# Substitutions in a minibinder against a DUF4253 protein

The target is a DUF4253 domain-containing protein from Xanthomonadaceae.

Target sequence: MEVSKSRAALLREIFAQGFRTPDWRHKEPPPVVSAEMFFADNDDNECIAVNLDDHPGVDFFRSKLADIAAKPEVAAVLVNIYDLDPVIYGGWPYAENVHILTSAPEEIVQDWAAELHSDGAAEGWPYGEPRQHPQAVDGQRWWWLSWD

Starting minibinder: DNFKLIAQNIKLIPQLVDKISAELKEIVGDSEEDKESVAKYVQDLFEKLMKELMKGADDPAYLQKFQDKLKKALQ

Predicted starting complex, target first:
């Protein structure tokens, strides 16, 4: 699968969600994409969690988030697009947050956050609800993970 | 010397914005909504880059680093 096709598909989806300005954060709902779409052929080791010491690379995040998304108690894993500035310089869109829709208890979600080297998980949408996302049903809750 | 670096960067910024505009137009669809999103992003990108340039207008090292990034992106 060609890297340029997957990057183009990702950018097309971000713009289709109405991304309108480089400084949209805190002013408009963020674009979100599936982890599968965000990481497909993504070879930018700085595309997520860039401030981590001893950064484990893009393949680590792709694999771990795919494993979480495959769990029967997980209904969705969405990547929150923070910034397109890396695209200007040949990079991929940058994500600082991930959302997980799951019926799993909090202690399990916090274990996932720890495995991902995140600051921890918070329930809900602390920095704004995206324009589009699956609805929570029957004991499911939305969780927010950050690498800030 | 700062005036020379600023003038050089002012010439490079539109070239990069045009390059990004062309790349995004090939990626997005032909709908008017998609075209409008790209046009708005490109306009805001130009304004953002001009602001970043002027933030360091008094610092030759900053201006040189800024120029090096623009030149690399244009390669």
């Amino acid at each position: 699968m060609e890297v340029s096709k997957s990057r183009a598909a990702l950018l097309r989806e971000i713009f289709a969600q109405g991304f309108r300005t480089p400084d949209w954060r805190h002013k408009e709902p963020p674009p979100v994409v599936s982890a599968e779409m965000f990481f497909a052929d993504n070879d930018d080791n700085e595309c997520i969690a860039v401030n981590l010491d001893d950064h484990p690379g893009v393949d680590f995040f792709r694999s771990k988030l795919a494993d979480i998304a495959a769990k029967p108690e997980v209904a969705a894993v969405l990547v929150n697009i923070y910034d397109l500035d890396p695209v200007i310089y040949g990079g991929w869109p940058y994500a600082e947050n991930v959302h997980i829709l799951t019926s799993a208890p909090e202690e399990i979600v916090q274990d996932w956050a720890a495995e991902l080297h995140s600051d921890g998980a918070a329930e809900g949408w602390p920095y704004g609800e995206p324009r589009q996302h699956p609805q929570a049903v029957d004991g499911q809750r939305w969780w927010w993970l950050s690498w800030d | 010397d700062n005036f020379k670096l600023i003038a050089q960067n002012i010439k490079l910024i539109p070239q990069l914005v045009d390059k990004i505009s062309a790349e995004l137009k090939e990626i997005v669809g032909d709908s008017e909504e998609d075209k409008e999103s790209v046009a708005k992003y490109v306009q805001d990108l130009f304004e953002k880059l001009m602001k970043e340039l002027m933030k360091g207008a008094d610092d030759p090292a900053y201006l040189q680093k800024f120029q090096d990034k623009l030149k690399k992106a244009l390669q």

All structures and binding effects here are model predictions, and experiments might show something different.

## 1. V28R

Q: What does V28R, in the binder's first helix, do?

A: It gives a predicted loss, so the starting design remains the baseline. Val28 rests against target Phe15, whereas Arg28 trades that contact for a backbone hydrogen bond to target Arg12. Binder Ile27 also loses its packing with that arginine. Nonpolar contact seems more useful here.

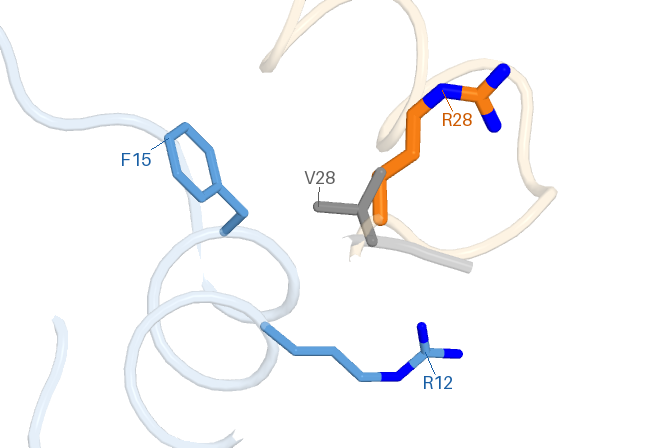
V28R near target Arg12 and Phe15, with the old side chain gray, the new one orange and target residues blue. Only one of the repeated predictions is pictured each time, with dashes for its possible hydrogen bonds; a bond that most other predictions lack is treated as absent in the text.

## 2. E23Q and V42A

Q: How does a candidate with E23Q in helix 1 and V42A in helix 2 fare?

A: The pair brings a predicted loss. Neither original residue steadily touches the target, yet the candidate cannot be placed reliably. Contacts do not explain the result or single out either substitution.

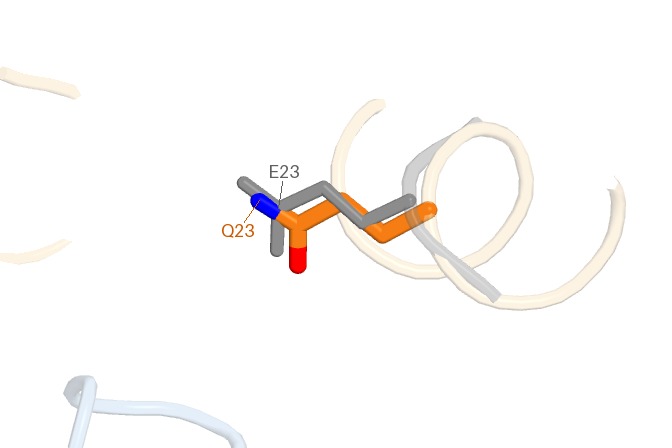
E23Q, with no target residue close enough to draw.

## 3. L45Y and K48F

Q: What follows when L45Y and K48F put aromatic rings on helix 2?

A: A large predicted loss follows, and the binding arrangement becomes uncertain. In the baseline, Leu45 meets target Ile88 and Lys48 forms a salt bridge with target Asp85. Crowding, removal of the charge pair, or both could be responsible.

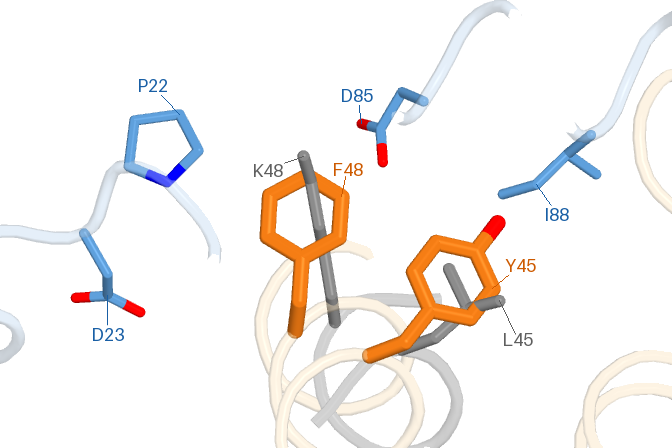
L45Y and K48F beside target Pro22, Asp23, Asp85 and Ile88.

## 4. K51R

Q: Does K51R, which keeps a positive charge on helix 2, matter?

A: Predicted binding is essentially unchanged, and Lys51 stays. The lysine has no steady partner on the target, while arginine forms a salt bridge with target Asp23. Such a bridge may earn little when water competes for both charges.

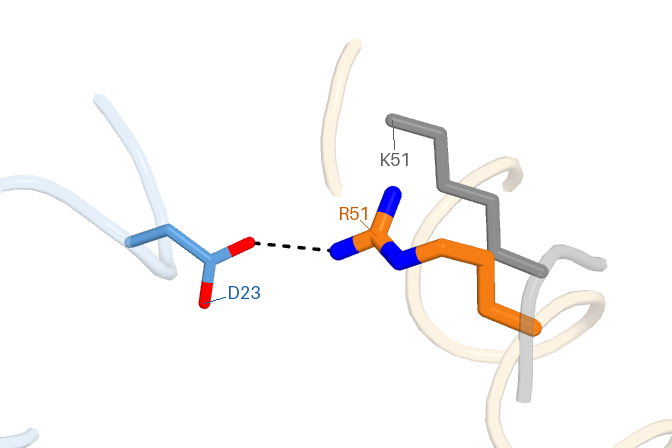
K51R with target Asp23.

## 5. I20L

Q: What comes of moving a side-chain branch with I20L in helix 1?

A: There is no clear predicted change, so Ile20 remains. Both isomers lie against target Ile88, which suggests that this nonpolar contact tolerates either shape.

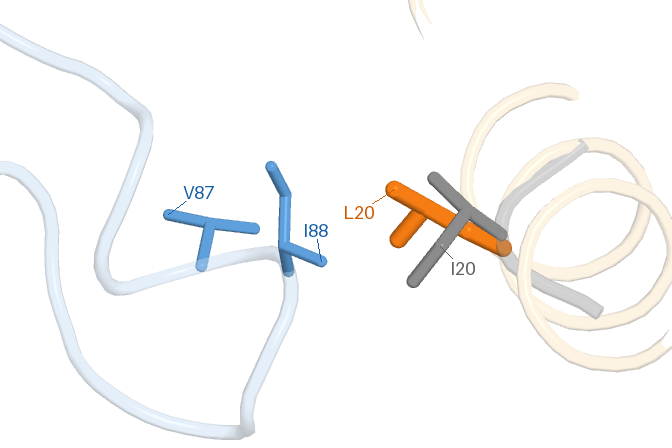
I20L near target Val87 and Ile88.

## 6. S37N

Q: How does S37N in helix 2 compare with the baseline?

A: It yields a predicted gain and is carried forward. Ser37 only grazes target Phe15, Phe19 and Arg20. Asn37 hydrogen-bonds to the backbone of target Phe15 and fits against Gly18 and Arg20 in the adjoining loop. Binder Asp34 and Val38 also pick up contacts with target Ala16 and Phe15, respectively. The longer amide probably reaches a backbone group that serine cannot.

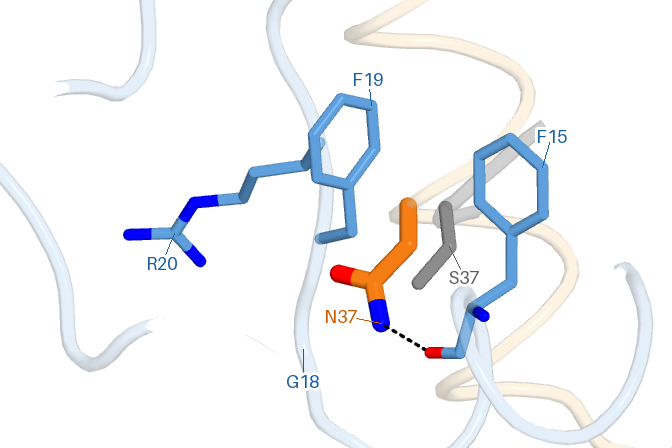
S37N among target Phe15, Gly18, Phe19 and Arg20.

## 7. L24Y

Q: What is the effect of L24Y in helix 1?

A: The effect is a predicted loss. Tyr24 keeps leucine's contact with target Phe15 and adds target Val87, so contacts alone do not explain it. The larger ring or its hydroxyl may be awkward to accommodate.

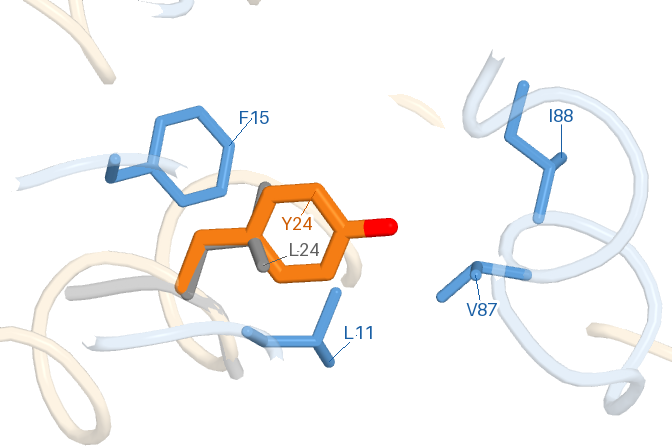
L24Y with target Leu11, Phe15, Val87 and Ile88.

## 8. V42A

Q: What does V42A in helix 2 do on its own?

A: It causes a large predicted loss, leaving no dependable model of the complex. Val42 has no steady target contact, so it may instead support the binder's own helix packing. V42A could therefore account for candidate 2, although the baseline differs.

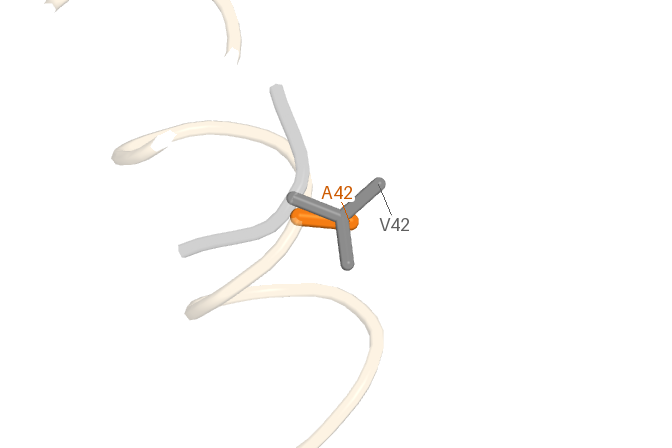
V42A, with no target residue within drawing distance.

## 9. I27K

Q: How does the design respond to I27K in helix 1?

A: It suffers a large predicted loss. Ile27 nestles against Ala8, Leu11 and Arg12 on a target helix, with a backbone hydrogen bond to that arginine. With lysine, the binder's placement is uncertain. A positive charge plausibly suits neither the nonpolar patch nor the nearby arginine.

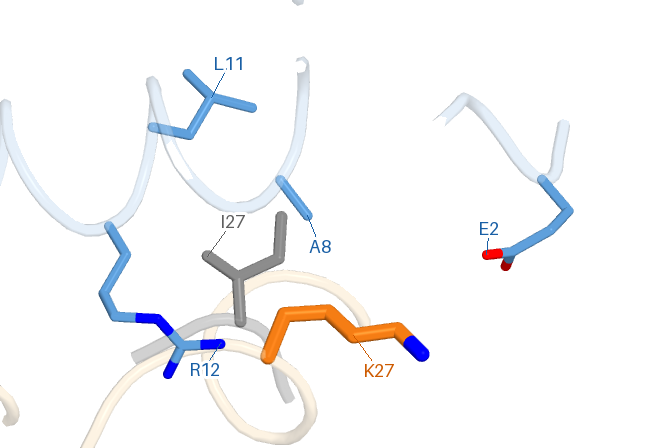
I27K laid onto the earlier design's pose, beside target Glu2, Ala8, Leu11 and Arg12.

## 10. L24A

Q: What happens when L24A shortens a helix 1 side chain?

A: Predicted binding holds about level, and Leu24 is retained. Alanine still touches target Phe15, while some packing elsewhere gives way to hydrogen bonds with the target backbone. Taken with L24Y, this suggests that the position accepts a smaller residue more readily than a larger one.

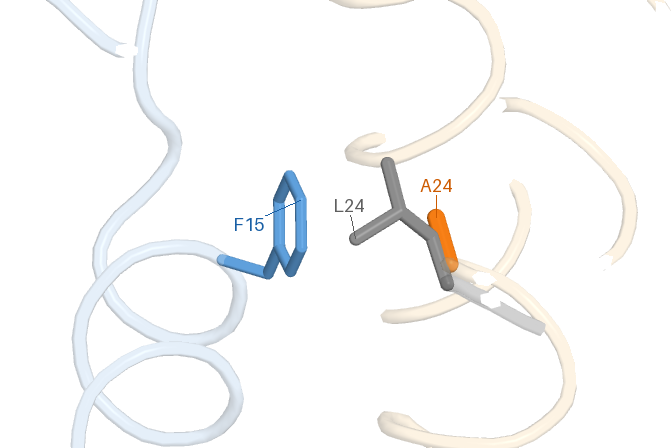
L24A next to target Phe15.

## 11. Y41W

Q: What does exchanging aromatic rings through Y41W in helix 2 do?

A: It makes little predicted difference, so Tyr41 stays. Tyrosine contacts target Phe15, Leu84 and the loop from Phe19 to Pro22, and its backbone hydrogen-bonds to that of target Arg20. Tryptophan keeps only target Phe15, Phe19 and Leu84, while binder Asn37 gains a hydrogen bond to target Arg20. Covering the hydrophobic residues may be what matters most.

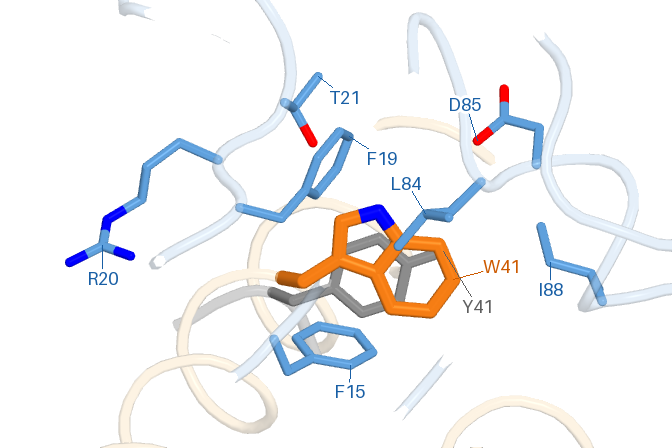
Y41W with target residues including Phe15, Phe19, Arg20 and Leu84.

## 12. D34N and F46H

Q: How do D34N and F46H, both in helix 2, perform together?

A: They produce a predicted gain, and both enter the baseline. Asn34 keeps aspartate's contact with target Ala16 and adds a hydrogen bond to its backbone, as an amide donor can. Binder position 46 has no steady target contact before or after. The new bond is a plausible cause, but neither substitution is tested alone.

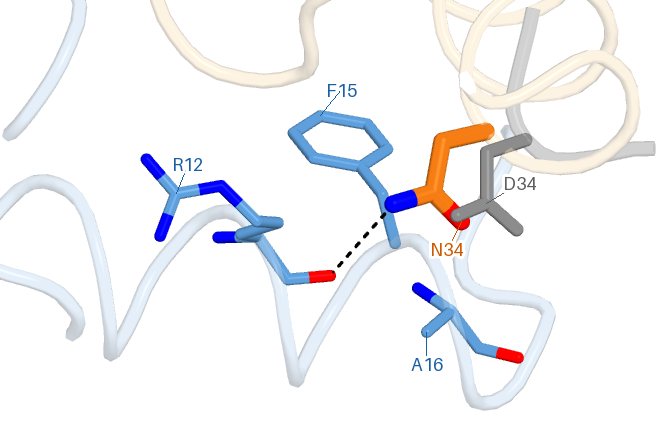
D34N near target Arg12, Phe15 and Ala16.

## 13. Y41L

Q: What results from Y41L, which puts an aliphatic side chain at this helix 2 position?

A: A large predicted loss results. Leu41 still reaches target Phe15 and Leu84 but gives up the loop from Phe19 to Pro22, and binder Asn37 loses its hydrogen bond to the target backbone. Since tryptophan is tolerated, a broad aromatic surface reaching target Phe19 appears important.

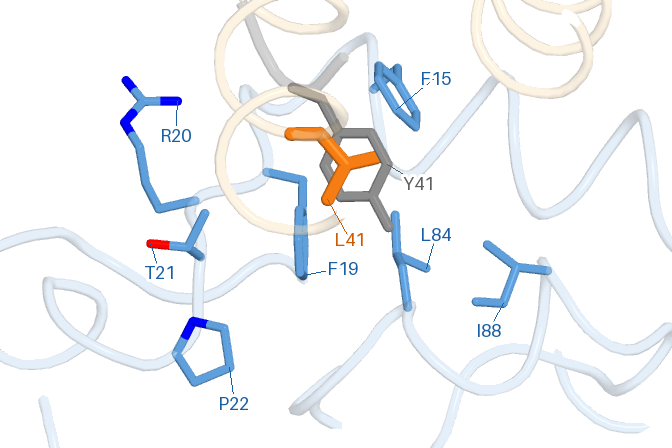
Y41L with target Phe15, Phe19 through Pro22, Leu84 and Ile88.

## 14. N34S

Q: Where does N34S in helix 2 leave the design?

A: It delivers a predicted gain and becomes the baseline. Ser34 sits against target Phe15, giving up asparagine's contact and hydrogen bond with target Ala16. That bond is thus dispensable in the model, and a smaller side chain may simply fit better beside the ring.

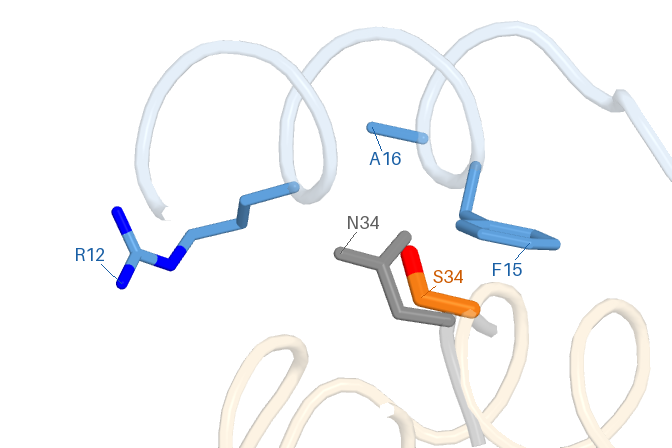
N34S beside target Arg12, Phe15 and Ala16.

## 15. D1G

Q: Does D1G, at the binder's N-terminus, alter the outcome?

A: The prediction is about the same, and Asp1 is kept. Neither residue makes lasting contact with the target, consistent with a loop position that contributes little to the interface.

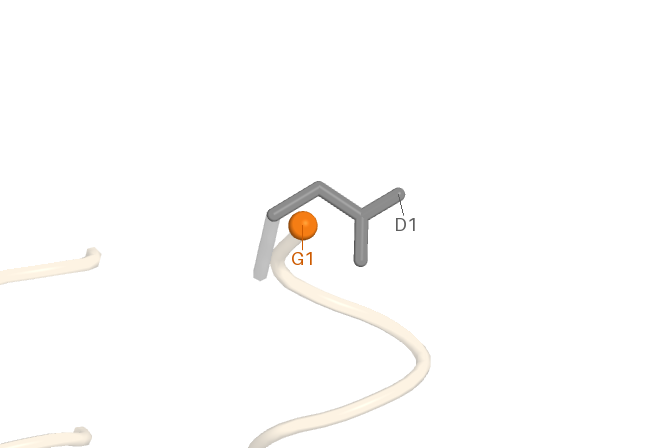
D1G, with no target residue near enough to show.

## 16. N37E

Q: How does N37E in helix 2 turn out?

A: This candidate shows a predicted loss. Glu37 still touches target Gly18 but loses asparagine's contact with target Arg20 and its bond to the Phe15 backbone. Binder Tyr41 also loses packing with target Arg20 and Pro22. Charged glutamate cannot donate a hydrogen bond to a backbone carbonyl, which may explain the preference for asparagine.

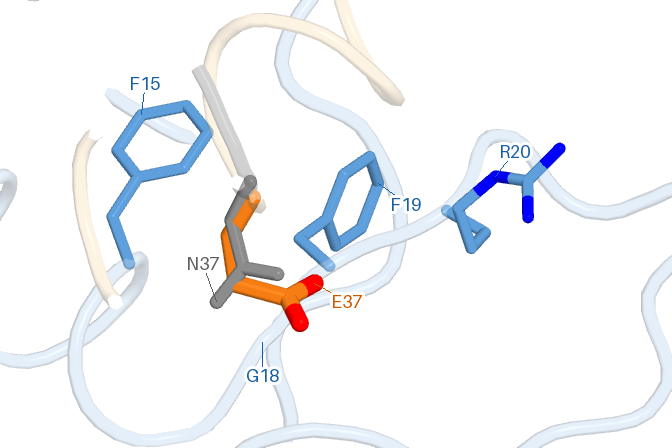
N37E among target Phe15, Gly18, Phe19 and Arg20.

## 17. I27W and S34W

Q: What do I27W in helix 1 and S34W in helix 2 do together?

A: They lead to a large predicted loss. Trp27 keeps target Leu11 but shifts its other packing from target Ala8 and Arg12 to Val3 and Arg7. Trp34 extends beyond target Phe15 to Arg12 and Ala16. The wider contact does not explain the loss; the bulky rings may strain the fit, though neither can be blamed individually.

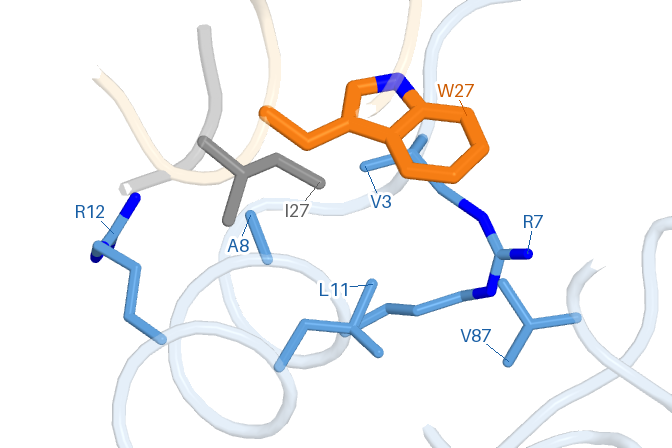
I27W with target Val3, Arg7, Ala8, Leu11, Arg12 and Val87.

## 18. E33K

Q: What does reversing a helix 2 charge with E33K do?

A: Predicted binding scarcely changes, so Glu33 remains. Glutamate only brushes target Arg131, and lysine only brushes target Ala16. The binder shifts, and its Asp44 forms a salt bridge with target Arg20 as its Asn37 and Tyr41 lose packing there. These changes may offset each other.

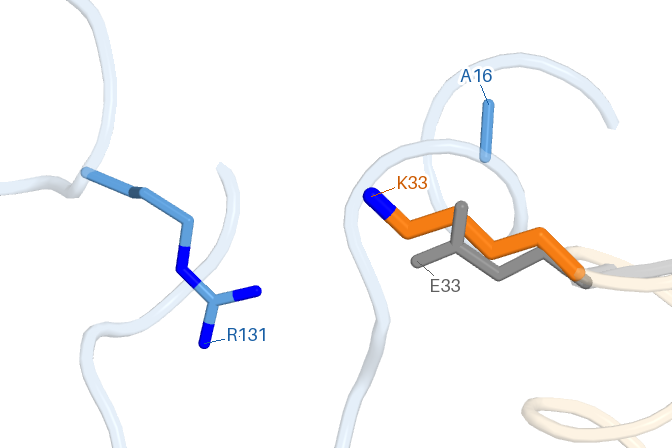
E33K with target Ala16 and Arg131.

## What this target wants from a binder

The best design is candidate 14, which carries D34S, S37N and F46H relative to the start. It shows a large predicted gain overall, with a confidently modelled interface.

Final sequence: DNFKLIAQNIKLIPQLVDKISAELKEIVGDSEESKENVAKYVQDLHEKLMKELMKGADDPAYLQKFQDKLKKALQ

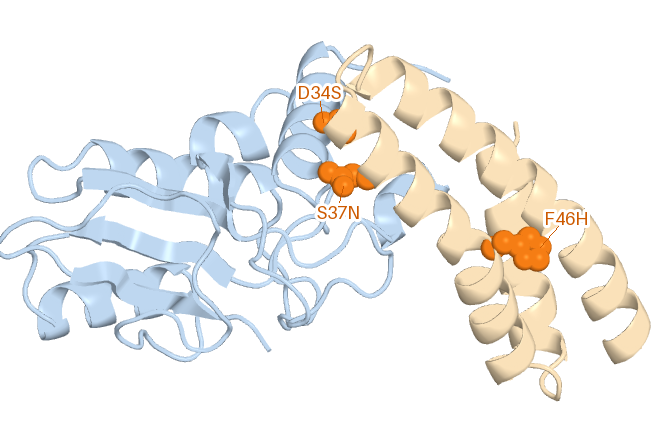
The final complex, with the target pale blue, the binder pale orange and side chains that differ from the start as orange spheres.

The predictions favor a binder that surrounds target Phe15 and engages the following loop. Binder position 41 calls for a large aromatic residue, tyrosine or tryptophan, supported by nonpolar Leu24, Val28 and Val38. Asparagine suits position 37, where it bonds to the target backbone, and small serine suits position 34.

Around this centre, the favored design keeps hydrophobic Ile27 against the target helix, and Leu16, Ile20 and Leu45 against target Ile88. Binder Lys48 pairs with target Asp85, while binder Lys69 and Ala73 meet target Tyr89. Binder Val42 is worth preserving despite its lack of steady target contact.

The predictions disfavor positive charge at binder positions 27 and 28, glutamate at 37, tyrosine at 24 and leucine at 41. They also disfavor the aromatic pairs tried at 27 and 34 and at 45 and 48, so a close fit appears to count for more than added bulk.